Target, a CopY family transcriptional regulator: MGNNDNIKRLPDAELEIMKELWAAGEPLTRPQLEQRLARKSWTSTTLLALLARLESKGFVSRQKQGKGYLYAAAVTRQEYLPVESRSALGRMFGGSARNLVAALAETHALSDTDIDELAAYLEQLRRKG

Starting minibinder: SEEERLEREAKRLLVRMAVVLFQIMEIVADQVANPGASLEEFERRFLEKAEELKRMMAEFKRRFPNSPPGILNPGSQVEDIFRELDRLYKFIFS

Folding the sequences together gives this model.
Amino acid sequence: MGNNDNIKRLPDAELEIMKELWAAGEPLTRPQLEQRLARKSWTSTTLLALLARLESKGFVSRQKQGKGYLYAAAVTRQEYLPVESRSALGRMFGGSARNLVAALAETHALSDTDIDELAAYLEQLRRKG
Amino acid sequence: SEEERLEREAKRLLVRMAVVLFQIMEIVADQVANPGASLEEFERRFLEKAEELKRMMAEFKRRFPNSPPGILNPGSQVEDIFRELDRLYKFIFS
């Protein structure tokens, strides 16, 4: 449960495939994946390339079944969620939240006490995450 | 004056949006710190607050289309932060 630190954030295209595998809750064939991802207008070559990338990253496993393959998520949605959560927090703490507090202080929208409380709250959140 | 009143109202809404944003950040930080906690409860809390922030941002744009004078564009900074949350929002919602 605590070994998710090795899971890396996925590019958007690869994440779309993972979302379909998680939503299905069962292994899917390539045609089933193609159907679920029809809105993306990806060629079969593009989908296979993305699946190969996901397999190499350990996100997808495949098993031979008959003439084709079944594709399954090897990383659960619950295991991946902290990756997106940490990334979002890291980017927000990377400057945007501090810039917002600074902008509020510069406009005198808050008293000095309110600014101090917000800054302390932000620092508390940074240490938690 | 009317301009001063509008400026005070815009600043008040920006403060409220910042508070809600920090509450969202706390919800996300709690999930990171407690990965075994209920996923459903986390998602419900996150979506509720994210929707509240979206409504406030829409209100701000509607009521104050010309951001008040300031050193930075506070509305733009809230939008930048919300964009970082938007990827997580779409991940959870989908």

All structures and binding effects described here were computed, and none was measured.

## Variant 1

Mutating binder lysine 11 to glutamine and phenylalanine 42 to proline was predicted to impair binding. Lys11 had hydrogen-bonded to the backbone of target Thr107, and Phe42 had rested against target Leu81. The variant could not be placed with confidence. Proline may have disrupted the second helix, though the shorter, uncharged glutamine could also have contributed.

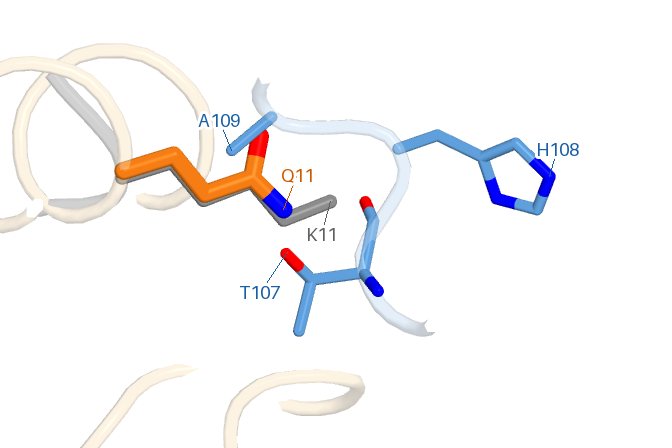
Lysine 11 to glutamine, overlaid on the parent's pose near target Thr107, His108 and Ala109, with the old side chain gray, the new one orange and target residues blue. Each close-up shows one of several predicted models, with close polar atoms joined by dashes; only those that persist from model to model count as bonds in the text.

## Variant 2

With glutamate 43 to arginine and isoleucine 81 to leucine, the design scored far above the parent and replaced it. Arg43 gave up a salt bridge to target Arg77 and found no lasting partner. In the third helix, binder Leu81 kept target Met92 and Ser96 but exchanged Leu100 for Ala97. Leucine branches farther from the backbone and suits helices well, so it may have seated this one better, although the pair left the credit uncertain.

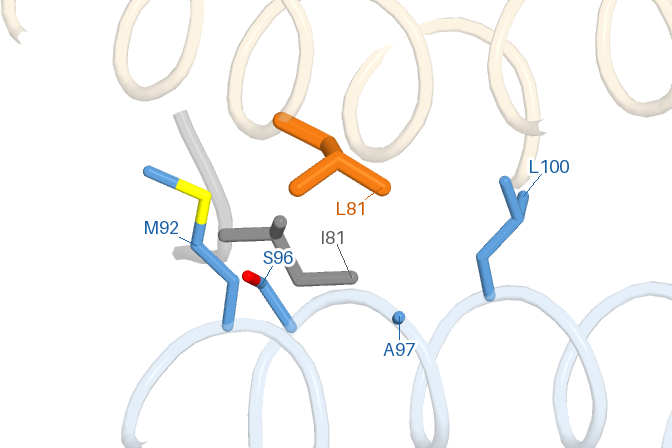
Isoleucine 81 to leucine beside target Met92, Ser96, Ala97 and Leu100.

## Variant 3

Phenylalanine 91 to histidine with isoleucine 92 to proline gave a far poorer predicted binder. Binder Phe91 had lain against target Lys19, Tyr80, Leu81 and Glu84, and both original residues had hydrogen-bonded through their backbones to target Arg77. No reliable complex emerged. A more polar ring and a helix-breaking proline could each have unsettled this end of the third helix.

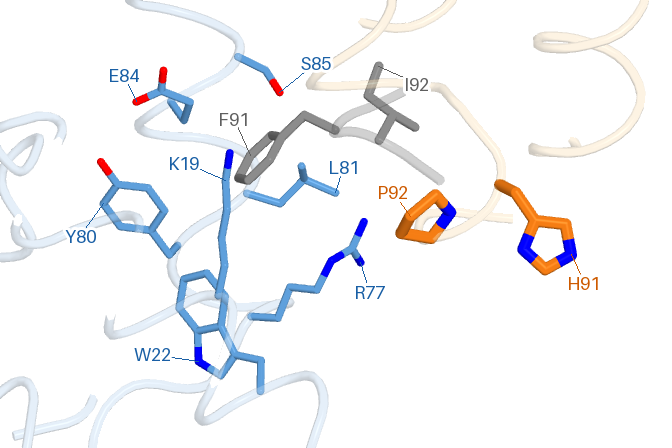
Phenylalanine 91 to histidine and isoleucine 92 to proline, overlaid on the parent's pose near target Lys19, Arg77, Tyr80 and Leu81.

## Variant 4

The predicted effect of glutamine 23 to glycine and leucine 88 to phenylalanine was strongly negative. Binder Gln23 had only grazed target Tyr121, whereas Leu88 had nestled among target Ser85, Ala88, Leu89 and Met92. The model found no dependable binding arrangement. The ring may have been too bulky for that site, or glycine may have loosened the first helix.

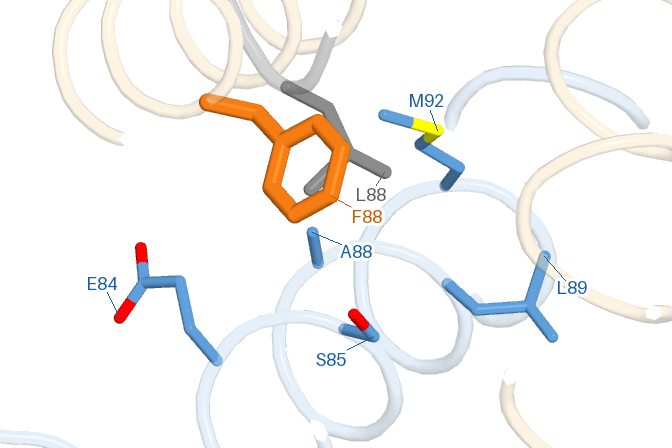
Leucine 88 to phenylalanine among target Ser85, Ala88, Leu89 and Met92.

## Variant 5

Phenylalanine 91 to tyrosine left predicted binding about the same, and the parent was kept. The ring left target Tyr80 and Leu81 for Asp12 and Leu15, hydrogen-bonding to Asp12, while its backbone bond moved from Arg77 to Lys19. The new polar contact apparently did no more than offset those surrendered.

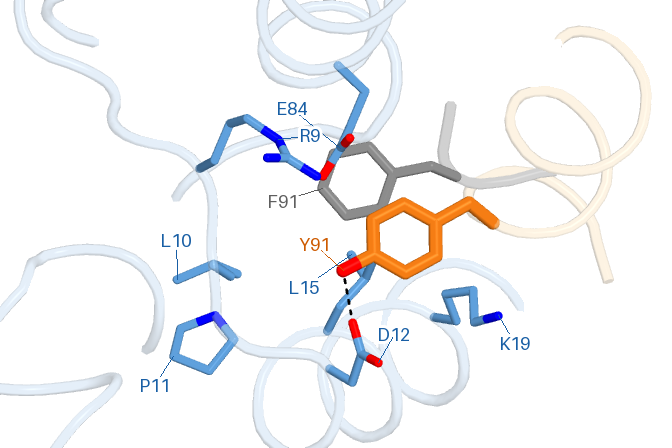
Phenylalanine 91 to tyrosine, with the parent overlaid on the new pose, near target Asp12, Leu15, Lys19 and Glu84.

## Variant 6

Alanine 29 to valine was predicted to improve binding, and this variant became the parent. In the first helix, alanine had scarcely reached target Leu89 and Phe93. Valine packed against both, and against Lys128. Its two extra methyl groups probably filled a hydrophobic gap, outweighing the loss of a salt bridge between binder Arg87 and target Glu84.

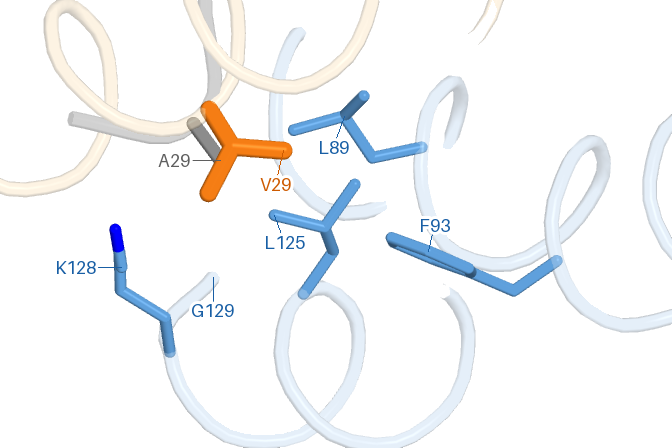
Alanine 29 to valine beside target Leu89, Phe93 and Lys128.

## Variant 7

Leucine 21 to tyrosine together with leucine 85 to arginine made the design much less likely to bind, by the model. Binder Leu21 had brushed target Leu100, and Leu85 had leaned on target Met92. The variant's placement was uncertain. Crowding by tyrosine and a charge in nonpolar surroundings were both plausible causes.

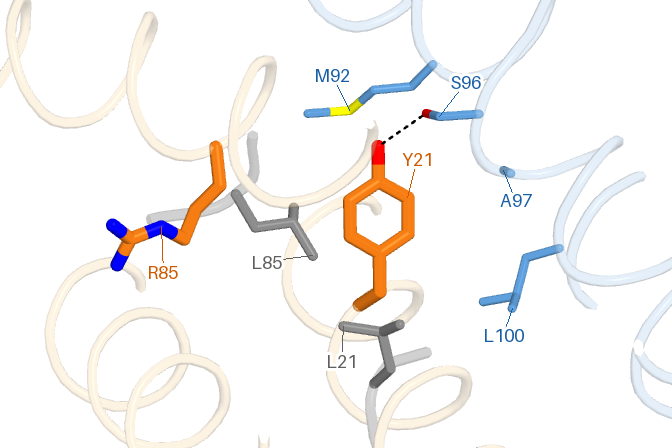
Leucine 21 to tyrosine and leucine 85 to arginine near target Met92, Ser96, Ala97 and Leu100.

## Variant 8

Changing both lysine 11 and valine 15 to tyrosine scored about level with the parent, which was retained. Binder Tyr11 still touched target Thr107 and Ala109 but lacked lysine's hydrogen bond. Tyr15 kept target Leu110, left Ala109, and reached Leu118 and Asp114, bonding to the latter's backbone. Losses elsewhere, including binder Phe22 against target Leu100, may have cancelled the benefit of that reach.

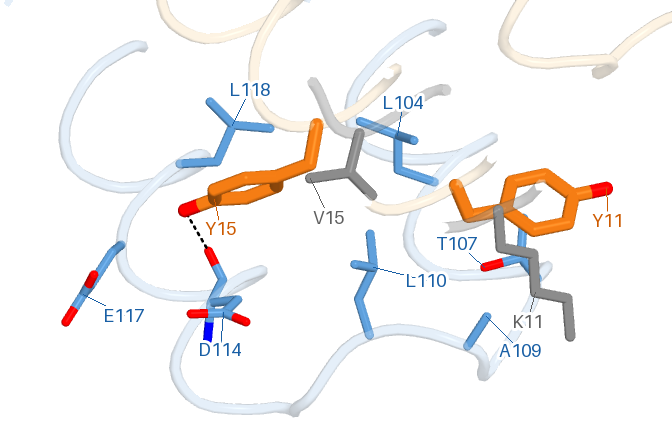
Lysine 11 and valine 15 to tyrosine near target Thr107, Ala109, Leu110, Asp114 and Leu118.

## Variant 9

The predicted effect of glutamine 23 to arginine and proline 74 to methionine was neutral, so neither was kept. Arg23 made only glancing contact with target Tyr121, where glutamine had had no steady partner. Met74 added target Leu104 to proline's contacts with Ala103 and Thr107, while binder Gln77 lost target Asn99. Longer side chains seemed to be tolerated here without adding much.

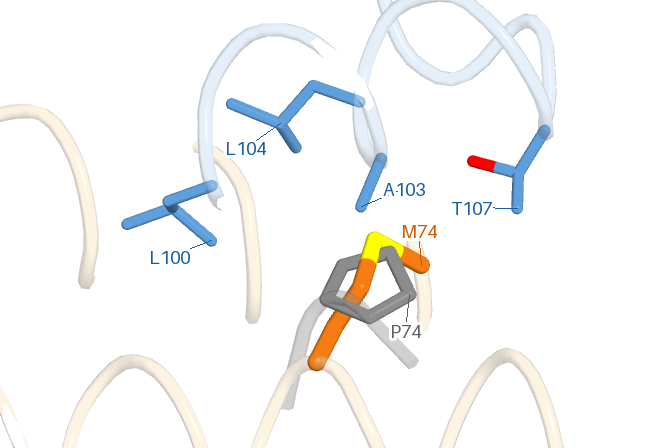
Proline 74 to methionine beside target Ala103, Leu104 and Thr107.

## Variant 10

Valine 29 to proline with leucine 88 to valine scored far below the parent. Both original side chains had packed against target Leu89, with Val29 also covering Phe93 and Leu88 covering Met92. No trustworthy complex was obtained. Proline could have kinked the first helix, and the shorter valine could have left a cavity beside the third.

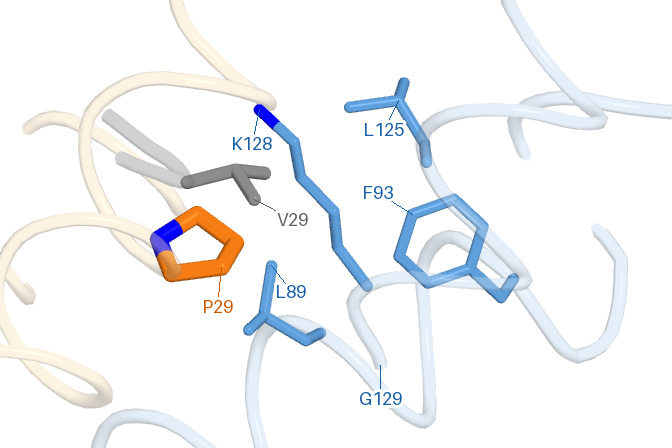
Valine 29 to proline near target Leu89, Phe93 and Lys128.

## Variant 11

Valine 29 to alanine and glutamine 77 to methionine were together predicted to impair binding severely. Ala29 lost target Phe93 and Lys128 and hardly met Leu89, undoing the gain of variant 6. Binder Met77 kept target Leu100 but traded Asn99 for Ala103, and binder Leu88 slipped off target Leu89 and Met92. The drop was larger than valine's earlier gain, suggesting that methionine also carried a cost.

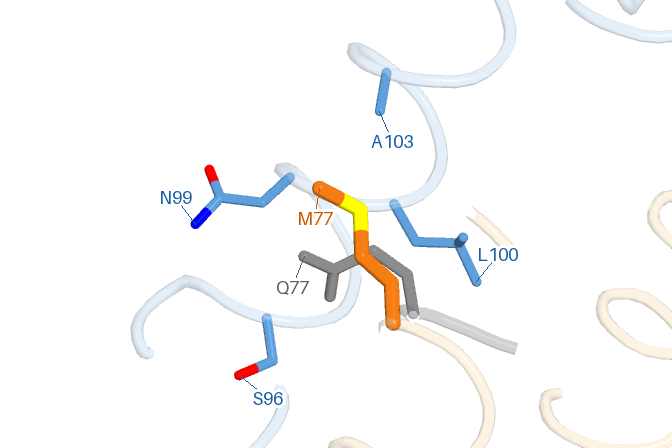
Glutamine 77 to methionine beside target Asn99, Leu100 and Ala103.

## Variant 12

Returning arginine 43 to glutamate made no clear difference to predicted binding, and the parent kept arginine. Glutamate restored the salt bridge to target Arg77 that arginine could not form, while binder Leu88 lost target Leu89 and Met92. The bridge thus brought no net benefit, which pointed to binder Leu81 as the likely source of the gain in variant 2.

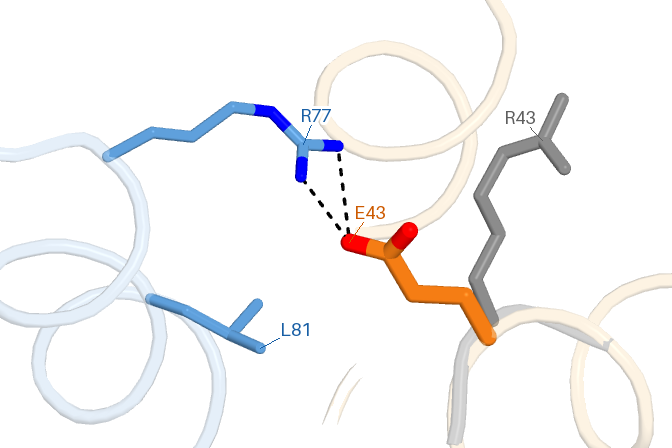
Arginine 43 to glutamate, with the parent overlaid on the new pose, near target Arg77 and Leu81.

## Variant 13

Glutamate 26 to valine and valine 28 to tyrosine produced a much poorer predicted binder. Val26 still touched target Tyr121 and Leu125 and added Gln124, but could make neither glutamate's hydrogen bond to Tyr121 nor its salt bridge to Lys128. Tyr28 packed against target Leu89, which valine had only skimmed, while binder Val32 lost Leu89 and Val29 lost target Phe93. Either the missing polar bonds or displacement by the ring could have been responsible.

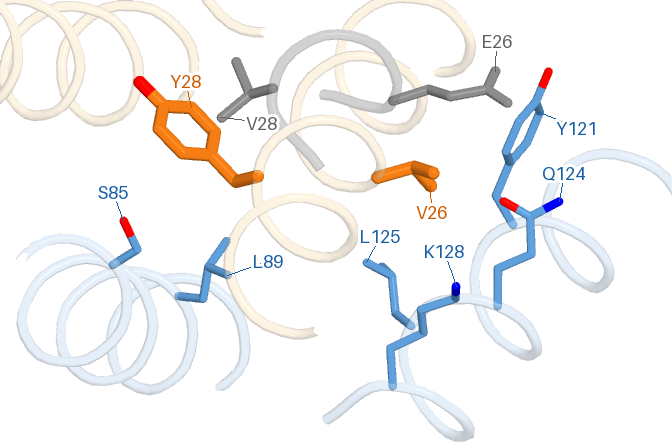
Glutamate 26 to valine and valine 28 to tyrosine near target Leu89, Tyr121, Leu125 and Lys128.

## Variant 14

With valine 15 to tryptophan and leucine 72 to asparagine, the design was about as likely to bind as the parent, by the model, and was set aside. Like tyrosine before it, Trp15 reached target Asp114 and Leu118 and bonded to the Asp114 backbone, while binder Phe22 again lost target Leu100. In the binder's loop, Asn72 gave up leucine's contacts with target Ala102 and Ala103. A large ring at position 15 appeared to redistribute packing more than improve it.

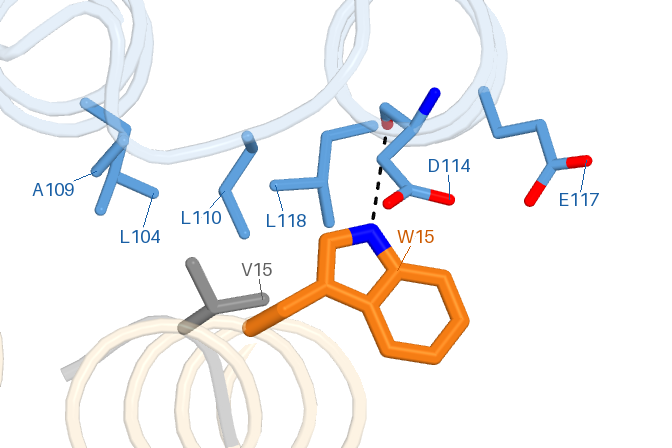
Valine 15 to tryptophan beside target Leu110, Asp114 and Leu118.

## Variant 15

Methionine 25 to leucine and phenylalanine 93 to methionine scored above the parent, and both were carried forward. Binder Leu25 kept target Phe93 and exchanged Met92 and Ala97 for Leu125. Binder residue 93 only grazed target Arg77, before and after. The contacts suggested that the less flexible leucine fitted this hydrophobic patch better, but neither mutation was tested alone.

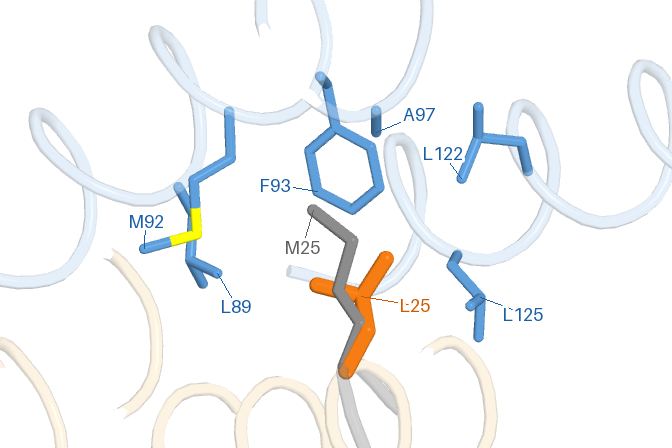
Methionine 25 to leucine among target Met92, Phe93, Ala97 and Leu125.

## Variant 16

The predicted effect of leucine 81 to tyrosine and arginine 87 to glutamate was negative, and the parent stood. Glu87 removed a positive charge from beside target Arg91 but formed no stable contact. Tyr81 kept target Ser96 and Ala97 and lost Met92, while binder Gln77 came away from target Asn99 and Leu100. The ring may have wedged the third helix outward, though glutamate's part was not separated.

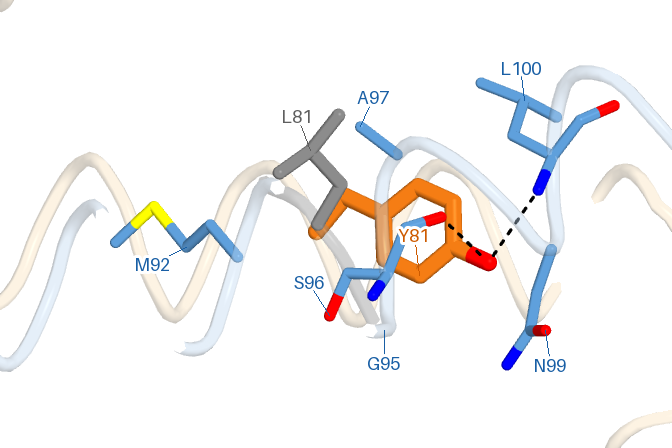
Leucine 81 to tyrosine near target Met92, Ser96, Ala97 and Leu100.

## The best design

Variant 15 was the best design and scored far above the start, with a confidently predicted interface. It carried methionine 25 to leucine, alanine 29 to valine, glutamate 43 to arginine, isoleucine 81 to leucine and phenylalanine 93 to methionine.

Final sequence: SEEERLEREAKRLLVRMAVVLFQILEIVVDQVANPGASLEEFRRRFLEKAEELKRMMAEFKRRFPNSPPGILNPGSQVEDLFRELDRLYKFIMS

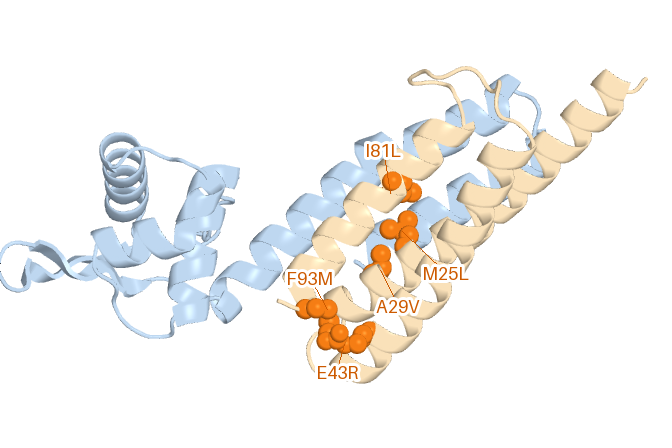
The final complex, with the target pale blue, the binder pale orange and side chains that differ from the start as orange spheres.

## What the target wants

The predictions favored closely fitted hydrophobic side chains on the binder's first and third helices. In the first, Phe22 covered target Leu100, Val101, Leu118 and Leu122, while Leu25, Val29 and Val32 lined the patch formed by target Leu89, Phe93 and Leu125. Valine over alanine at position 29 was the one gain shown by a single mutation. In the third, leucines at 81, 85 and 88 surrounded target Met92, and an aromatic ring at 91 lay against target Tyr80 and Leu81.

Polar contacts bordered this core. Binder Glu26 and Asp30 paired with target Lys128, Glu26 also bonded to target Tyr121, and the binder's tail bonded to target Arg77. Binder positions 11, 15, 23, 43 and 74 tolerated substitutions without predicted gain, even when these added contacts.

The predictions argued against prolines introduced into helices, large rings at binder positions 21, 28, 81 and 88, a charge at 85, smaller side chains at 29 and 88, and loss of the acid at 26. These warnings came from paired mutations, so most remained inferences. Overall, the model favored intact helices with modestly sized aliphatic side chains over added bulk.